Researcher: The binder covers a patch of loops, strands and helices on a YkgJ family cysteine cluster protein from the TACK group of archaea.

The target is: MTSLNVILPDSGFRCRQCGVCCKSSPPDISFREQEKIEAKGFAGFLEDPNDFSNRAIRRKRDGSCVFFTEENTCQIHDVKPSICRLEPFVIKDIDFKGNRILLALNSLAVKNCKGLCRGKMDASEDITRAAQTIVEDSMEIIAAKMGLPVGDRRVVSLTRKLLCL

The starting minibinder is: MRYMNEYFFSIFNRIYRSAREVRELRRRGDERAARRVFRDMIRYVRRAARRAGIEFDDEFRDAIIDLFDQAYDYLNE

Modelled complex:
């Protein structure tokens, strides 16, 4: 499958490492992402390890991500999940026929992300790759759950509906 | 419009599991239990939306029901 072309919104962005996204919404992760984090020596980081339908990283008592430190750093920064790499953006639409992924600003991030600015978008290649990976990983997970091949029309349809909620 | 990036896999996994369970309960004629499973799925998604800071409005609920209906229909193919 050819890499989908990612259309970035007309927004400047420079991460200020304020920690807002790490405090408010720890992500769901793919199986591939889980393996990468485990390879770094971490365990016990899923919200419910006995419920395979719950892919969310666990929260600390204060509601923040378990990997977020008092020093405003992420313990797994070098293997951050694609959802975290996509912040403050979300997938708005996917056109598989036109080979495009359309990104938009997360409506909550507009209010909360201190990195949004006029001017240049930093790390645009990382954001692009994150969006492509989320689409690819989501199709793999949906296909596996349904017992269908990744290119099956039902898998493609459900992936688009899920990611564009 | 709402975006649930943070909980994609958990939401899909719950919807799919619920569709399978509803199908099985309906095949046994237990409509009351099937309705409970469906209602519990909706409550789960509402909680996930709240954790993500997303309002659970009528448009979002209808999109979740549409996902459930598609998964349910595919299970019956």
């Amino acid at each position: 499958m050819t890499s989908l072309n990612v259309i970035l919104p007309d927004s400047g962005f420079r991460c200020r490492q304020c920690g807002v996204c790490c405090k408010s919404s720890p992500p769901d992760i793919s199986f591939r992402e889980q393996e990468k984090i485990e390879a770094k020596g971490f365990a016990g980081f899923l919200e419910d390890p006995n419920d395979f339908s719950n892919r969310a990283i666990r929260r600390k008592r204060d509601g923040s991500c378990v990997f977020f430190t008092e020093e405003n750093t992420c313990q797994i920064h070098d293997v951050k999940p694609s959802i975290c790499r996509l912040e403050p953006f979300v997938i708005k639409d996917i056109d598989f026929k036109g080979n495009r992924i359309l990104l938009a600003l997360n409506s909550l991030a507009v209010k909360n992300c201190k990195g949004l600015c006029r001017g240049k978008m930093d790390a645009s290649e990382d954001i692009t790759r994150a969006a492509q990976t989320i689409v690819e990983d989501s199709m793999e997970i949906i296909a596996a759950k349904m017992g269908l091949p990744v290119g099956d029309r039902r898998v493609v349809s459900l992936t688009r509906k899920l990611l564009c909620l | 419009m709402r975006y649930m990036n943070e909980y994609f896999f958990s939401i899909f996994n719950r919807i799919y599991r619920s569709a399978r369970e509803v199908r099985e309960l309906r095949r046994r004629g237990d409509e009351r239990a099937a309705r409970r499973v469906f209602r519990d799925m909706i409550r789960y998604v509402r909680r996930a939306a709240r954790r993500a800071g997303i309002e659970f409005d009528d448009e979002f609920r209808d999109a979740i029901i549409d996902l459930f209906d598609q998964a349910y229909d595919y299970l019956n193919e």

How do they meet?

Modeller: The binder's opening loop and first helix lie around the target's Asp28, while its third helix runs past the target's Leu158 and Lys161. Every structure and outcome here is predicted, not measured.

Researcher: Each mutant builds on the running best, initially this design. Should I expect E6D to boost binding?

Modeller: No, expect a decline. The binder's loop residue Glu6 touches the target's Ser25, near the like-charged Glu87. Aspartate keeps the charge with less reach, but the mutant has no reliable placement to reveal a cause.

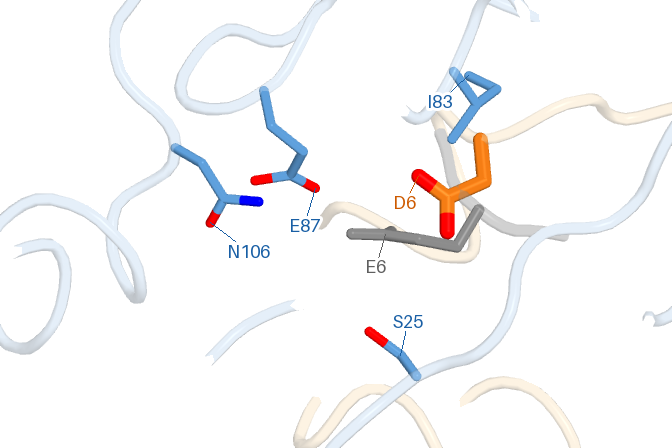
E6D near the target's Ser25 and Glu87, with the old side chain gray, the new orange and target residues blue. Dashes in these pictures mark polar contacts in a single prediction; only those that persist from model to model count as bonds in the text.

Researcher: Will F9L with N13K let the binder engage the target more strongly?

Modeller: No, much less strongly, by prediction. In the binder's first helix, Phe9 rests against the target's Ile29 and Ile141, and Asn13 against its Ser53. The mutant's position is uncertain, and neither change can be blamed alone.

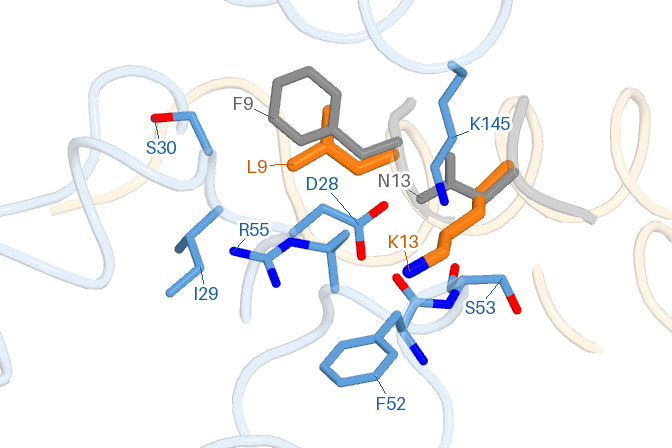
F9L and N13K overlaid on the earlier pose, near the target's Ile29 and Ser53.

Researcher: Is binding lost with R2M, N5K, I11V and A63L?

Modeller: Yes, predicted binding falls sharply, with no dependable fit. The binder's Arg2, Ile11 and Ala63 only graze the target, whereas Asn5 hydrogen-bonds to the target's Phe89 backbone. Lysine may suit that spot poorly.

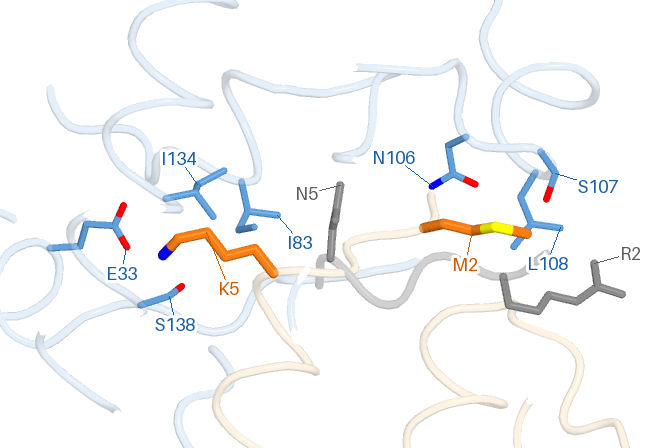
N5K and R2M overlaid on the earlier pose, with the target's Ile83 and Asn106.

Researcher: Do N5Q and F9I give better affinity than the running best has?

Modeller: Yes, better predicted affinity, and both carry forward. The pose shifts, and the binder's longer Gln5 hydrogen-bonds to the target's backbone at Ile91 and Leu163 instead of Phe89. The binder's Ile9 keeps most of phenylalanine's contacts. Glutamine's reach may help, though the changes aren't separated.

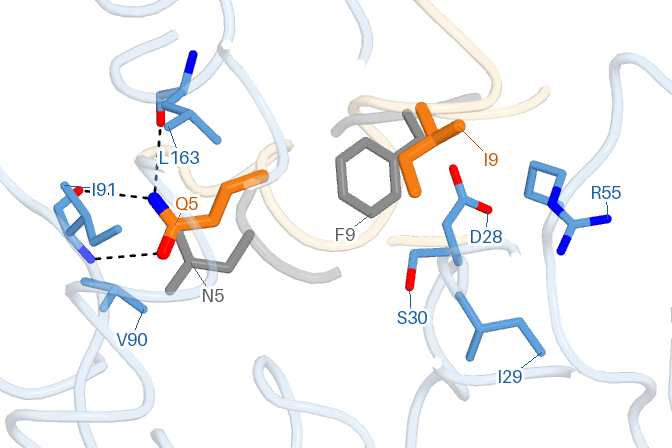
F9I and N5Q with the target's Asp28, Ile91 and Leu163.

Researcher: Does the R2D, Y3A mutant represent an improvement in binding?

Modeller: No, a large predicted regression, without a trustworthy pose. In the running best, the binder's Arg2 touches the target's Leu165, and Tyr3 covers its Val90. Removing the ring or reversing the charge could unsettle this loop.

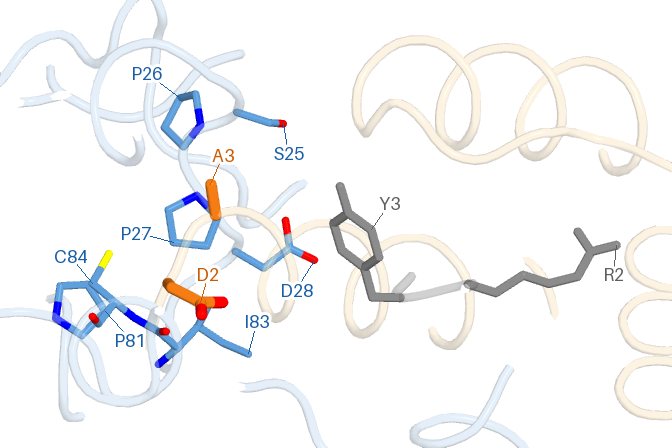
R2D and Y3A overlaid on the earlier pose, with the target's Ser25 and Ile83.

Researcher: Should I expect Q5F, F12V, R51Y and Q70E to boost binding?

Modeller: No, expect a steep decline, with placement unresolved. Phenylalanine cannot make the side-chain hydrogen bonds of the binder's Gln5, and valine offers less than Phe12 to the target's Ile142 and Leu162. The binder also gives up Arg51's salt bridge to the target's Glu47 and gains a charge near its Lys161.

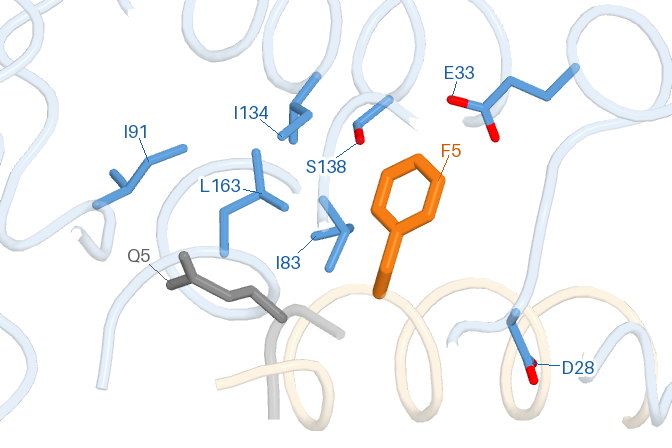
Q5F with the target's Ile91 and Leu163.

Researcher: Will R17D let the binder engage more strongly?

Modeller: Yes, far more strongly in the prediction, so it carries forward. On the binder's first helix, Arg17 pairs with the target's Asp51; Asp17 pairs with its Lys145 instead. A negative charge probably sits better beside that lysine.

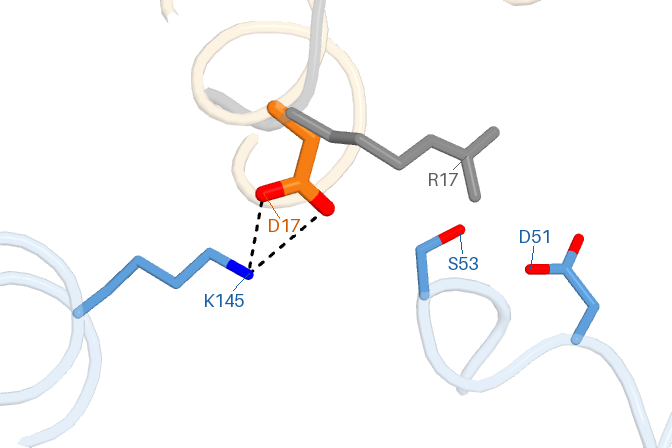
R17D with the target's Asp51 and Lys145.

Researcher: Is binding lost with M4V, Y7H, R51E and I64V?

Modeller: No, predicted binding is preserved, and the running best stands. Both new valines still touch the target's Leu165. The binder's His7 keeps the hydrogen bond to the target's Ser25 but not Arg59, and Glu51 drops the bridge to the target's Glu47. Those lost links seem dispensable in this combination.

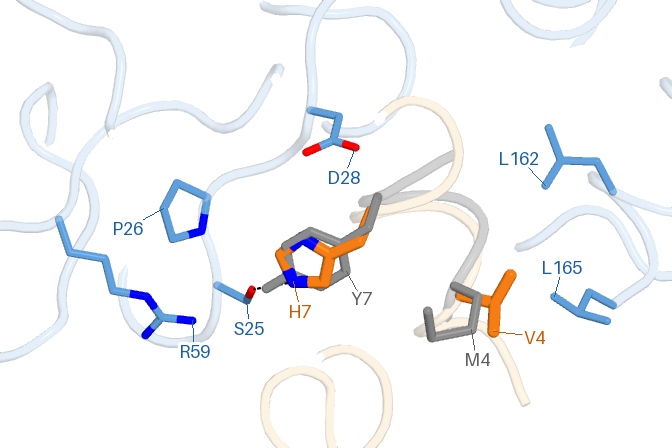
Y7H and M4V with the target's Ser25, Arg59 and Leu165.

Researcher: Do N13D and Q70W give better affinity than the running best has?

Modeller: No, far poorer predicted affinity, and no settled pose. The binder's Asn13 hydrogen-bonds to the target's Ser53 backbone, and Gln70 to its Ser157. Aspartate lacks the amide's donor group and tryptophan is bulky, so either might disrupt the fit.

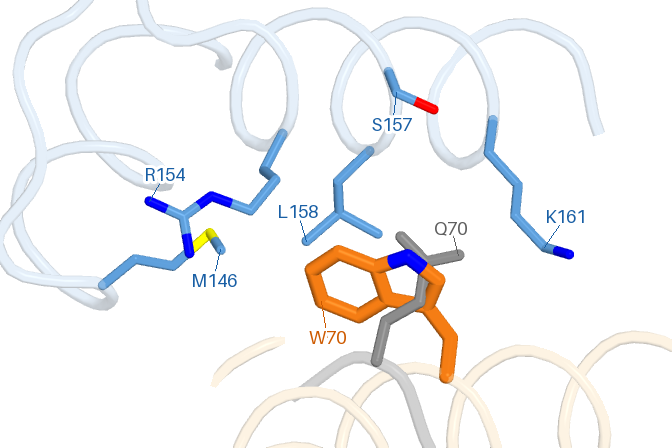
Q70W with the target's Ser157, Leu158 and Lys161.

Researcher: Does the Y7F, F8W, S10L, Y16H mutant represent an improvement?

Modeller: No, a large computed regression, with the binder's location unclear. It loses the hydroxyls of Tyr7 and Ser10, residues that hydrogen-bond to the target's Ser25 and Asp28 respectively. It also enlarges the ring against the target's Leu162 and shrinks the one against Lys145. Any of these could contribute.

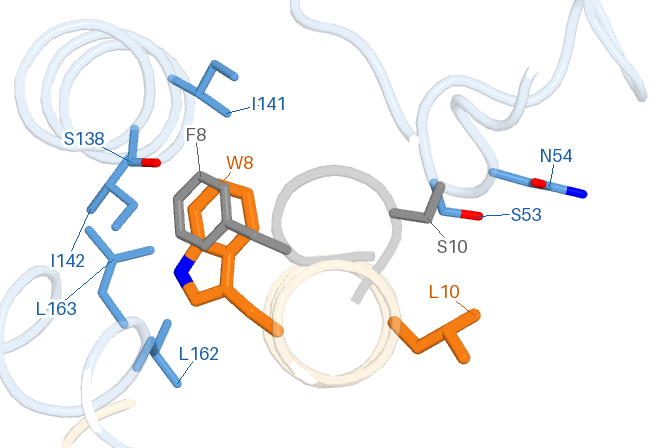
F8W and S10L with the target's Ser53, Ile142 and Leu162.

Researcher: Should I expect N13W to boost binding?

Modeller: No, expect a steep decline. Tryptophan reaches the target's Phe31, Phe52 and Ile141 but forfeits the hydrogen bond to its Ser53 backbone. Extra hydrophobic contact apparently cannot replace that small polar fit.

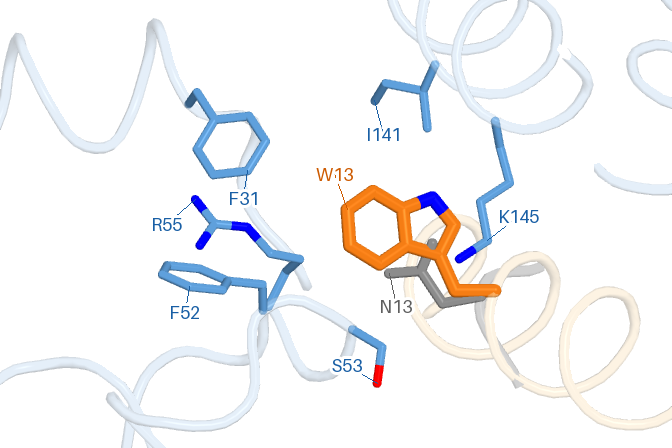
N13W with the target's Phe31, Phe52, Ser53 and Ile141.

Researcher: Will N13G let the binder engage more strongly?

Modeller: No, less strongly, as modelled. Glycine merely brushes the target's Ser53 and also loses the hydrogen bond, suggesting that bulk is not the whole problem at this position. Glycine can also loosen a helix.

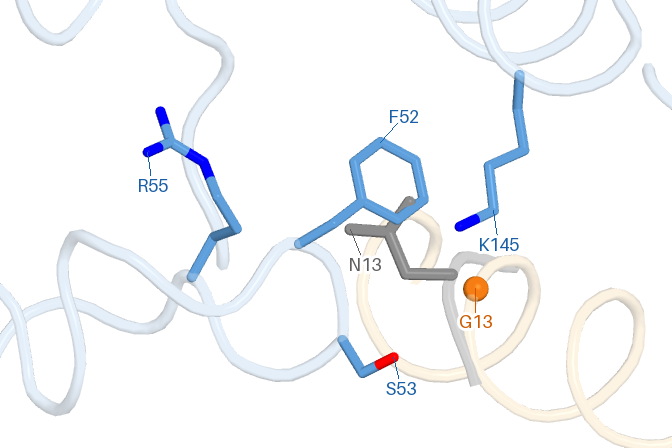
N13G with the target's Phe52, Ser53 and Lys145.

Researcher: Is binding lost with Y7F, I9V, S10V and D17S?

Modeller: Yes, predicted binding drops steeply, leaving no credible arrangement. The binder sheds both hydroxyls near the target's Asp28, some bulk at Ile9 and the charge facing the target's Lys145. Their separate costs are unknown.

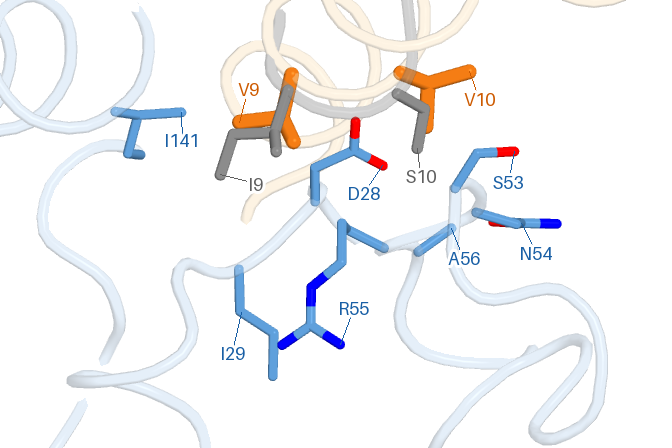
I9V and S10V overlaid on the earlier pose, near the target's Asp28 and Arg55.

Researcher: Do F8Y, F60L, Q70E and Y74I give better affinity than the running best has?

Modeller: Yes, better predicted affinity, and all carry forward. The binder's Tyr8 adds contact with the target's Ile83 and Ile134, plus a backbone hydrogen bond to Asp28. On the binder's third helix, Leu60 still touches the target's Leu165, Glu70 gains a salt bridge to its Lys161, and Ile74 trades a hydrogen bond to its Met146 for contact with Leu158. The binder's Asp17 loses its bridge. Closer nonpolar fit may help, but no change is isolated.

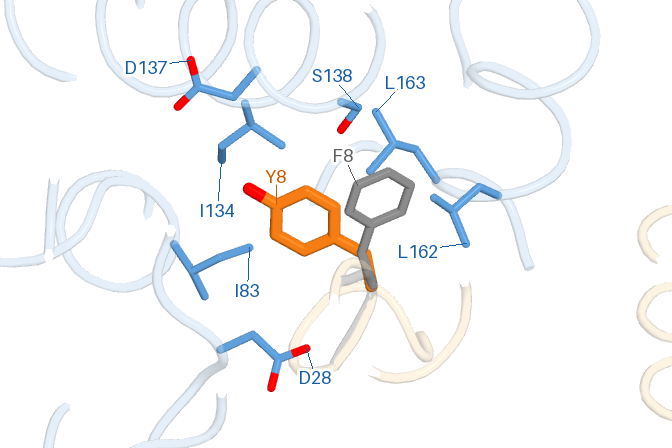
F8Y with the target's Asp28, Ile83 and Ile134.

Researcher: Does E70V represent an improvement?

Modeller: No, predicted binding is neither better nor worse, so glutamate stays. Valine keeps contact with the target's Leu158 while losing the links to its Ser157 and Lys161, which suggests those polar links add little overall.

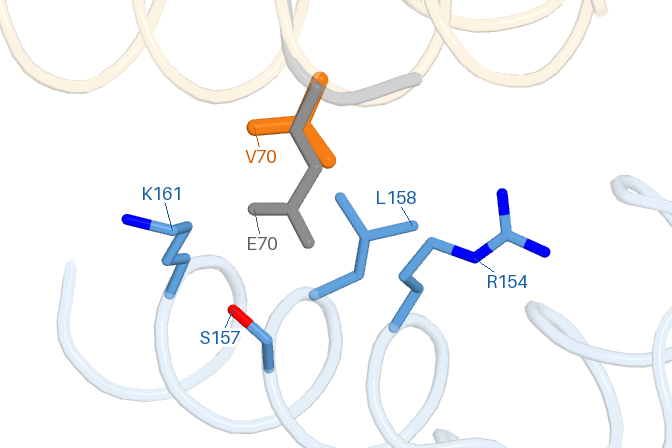
E70V with the target's Ser157, Leu158 and Lys161.

Researcher: Should I expect E6V, R51Y, E70W and I74W to boost binding?

Modeller: No, expect a decline. The binder's Val6 removes a like charge near the target's Glu87, but Tyr51 and Trp70 give up salt bridges, and Trp74 loses the target's Leu158. Similar bridges seemed expendable earlier, so the contacts don't clearly explain this.

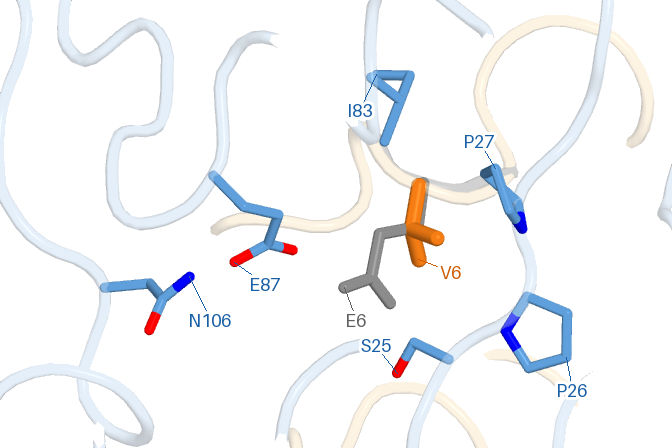
E6V with the target's Ser25, Pro27 and Glu87.

Researcher: Which design is best overall?

Modeller: The one carrying N5Q, F8Y, F9I, R17D, F60L, Q70E and Y74I. Its modelled interface is confident, and its predicted binding far exceeds the start's.

Its sequence is: MRYMQEYYISIFNRIYDSAREVRELRRRGDERAARRVFRDMIRYVRRAARRAGIEFDDELRDAIIDLFDEAYDILNE

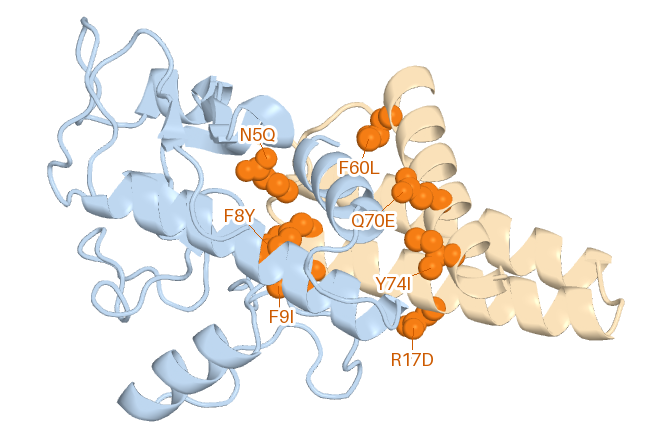
The final complex, target pale blue and binder pale orange, with side chains changed from the start as orange spheres.

Researcher: What does this target want from a binder?

Modeller: The predictions favor hydrophobic bulk framed by well-placed polar groups. The binder's Tyr8, Ile9 and Phe12 cover the target's Ile134, Ile141, Ile142 and Leu162, while Leu67 and Ile74 meet its Leu158. The binder's Gln5, Ser10 and Asn13 supply hydrogen bonds, although only Asn13 is tested alone. At binder position 17, aspartate is clearly preferred to arginine, even though its salt bridge does not persist, and position 70 accepts glutamate or valine.

The predictions argue against shortening the binder's Glu6 to aspartate or replacing Asn13 with glycine or tryptophan. More tentatively, since these changes come in groups, they discourage removing Ser10's hydroxyl, shrinking Tyr3 or Phe12, and putting tryptophan at positions 8, 70 or 74.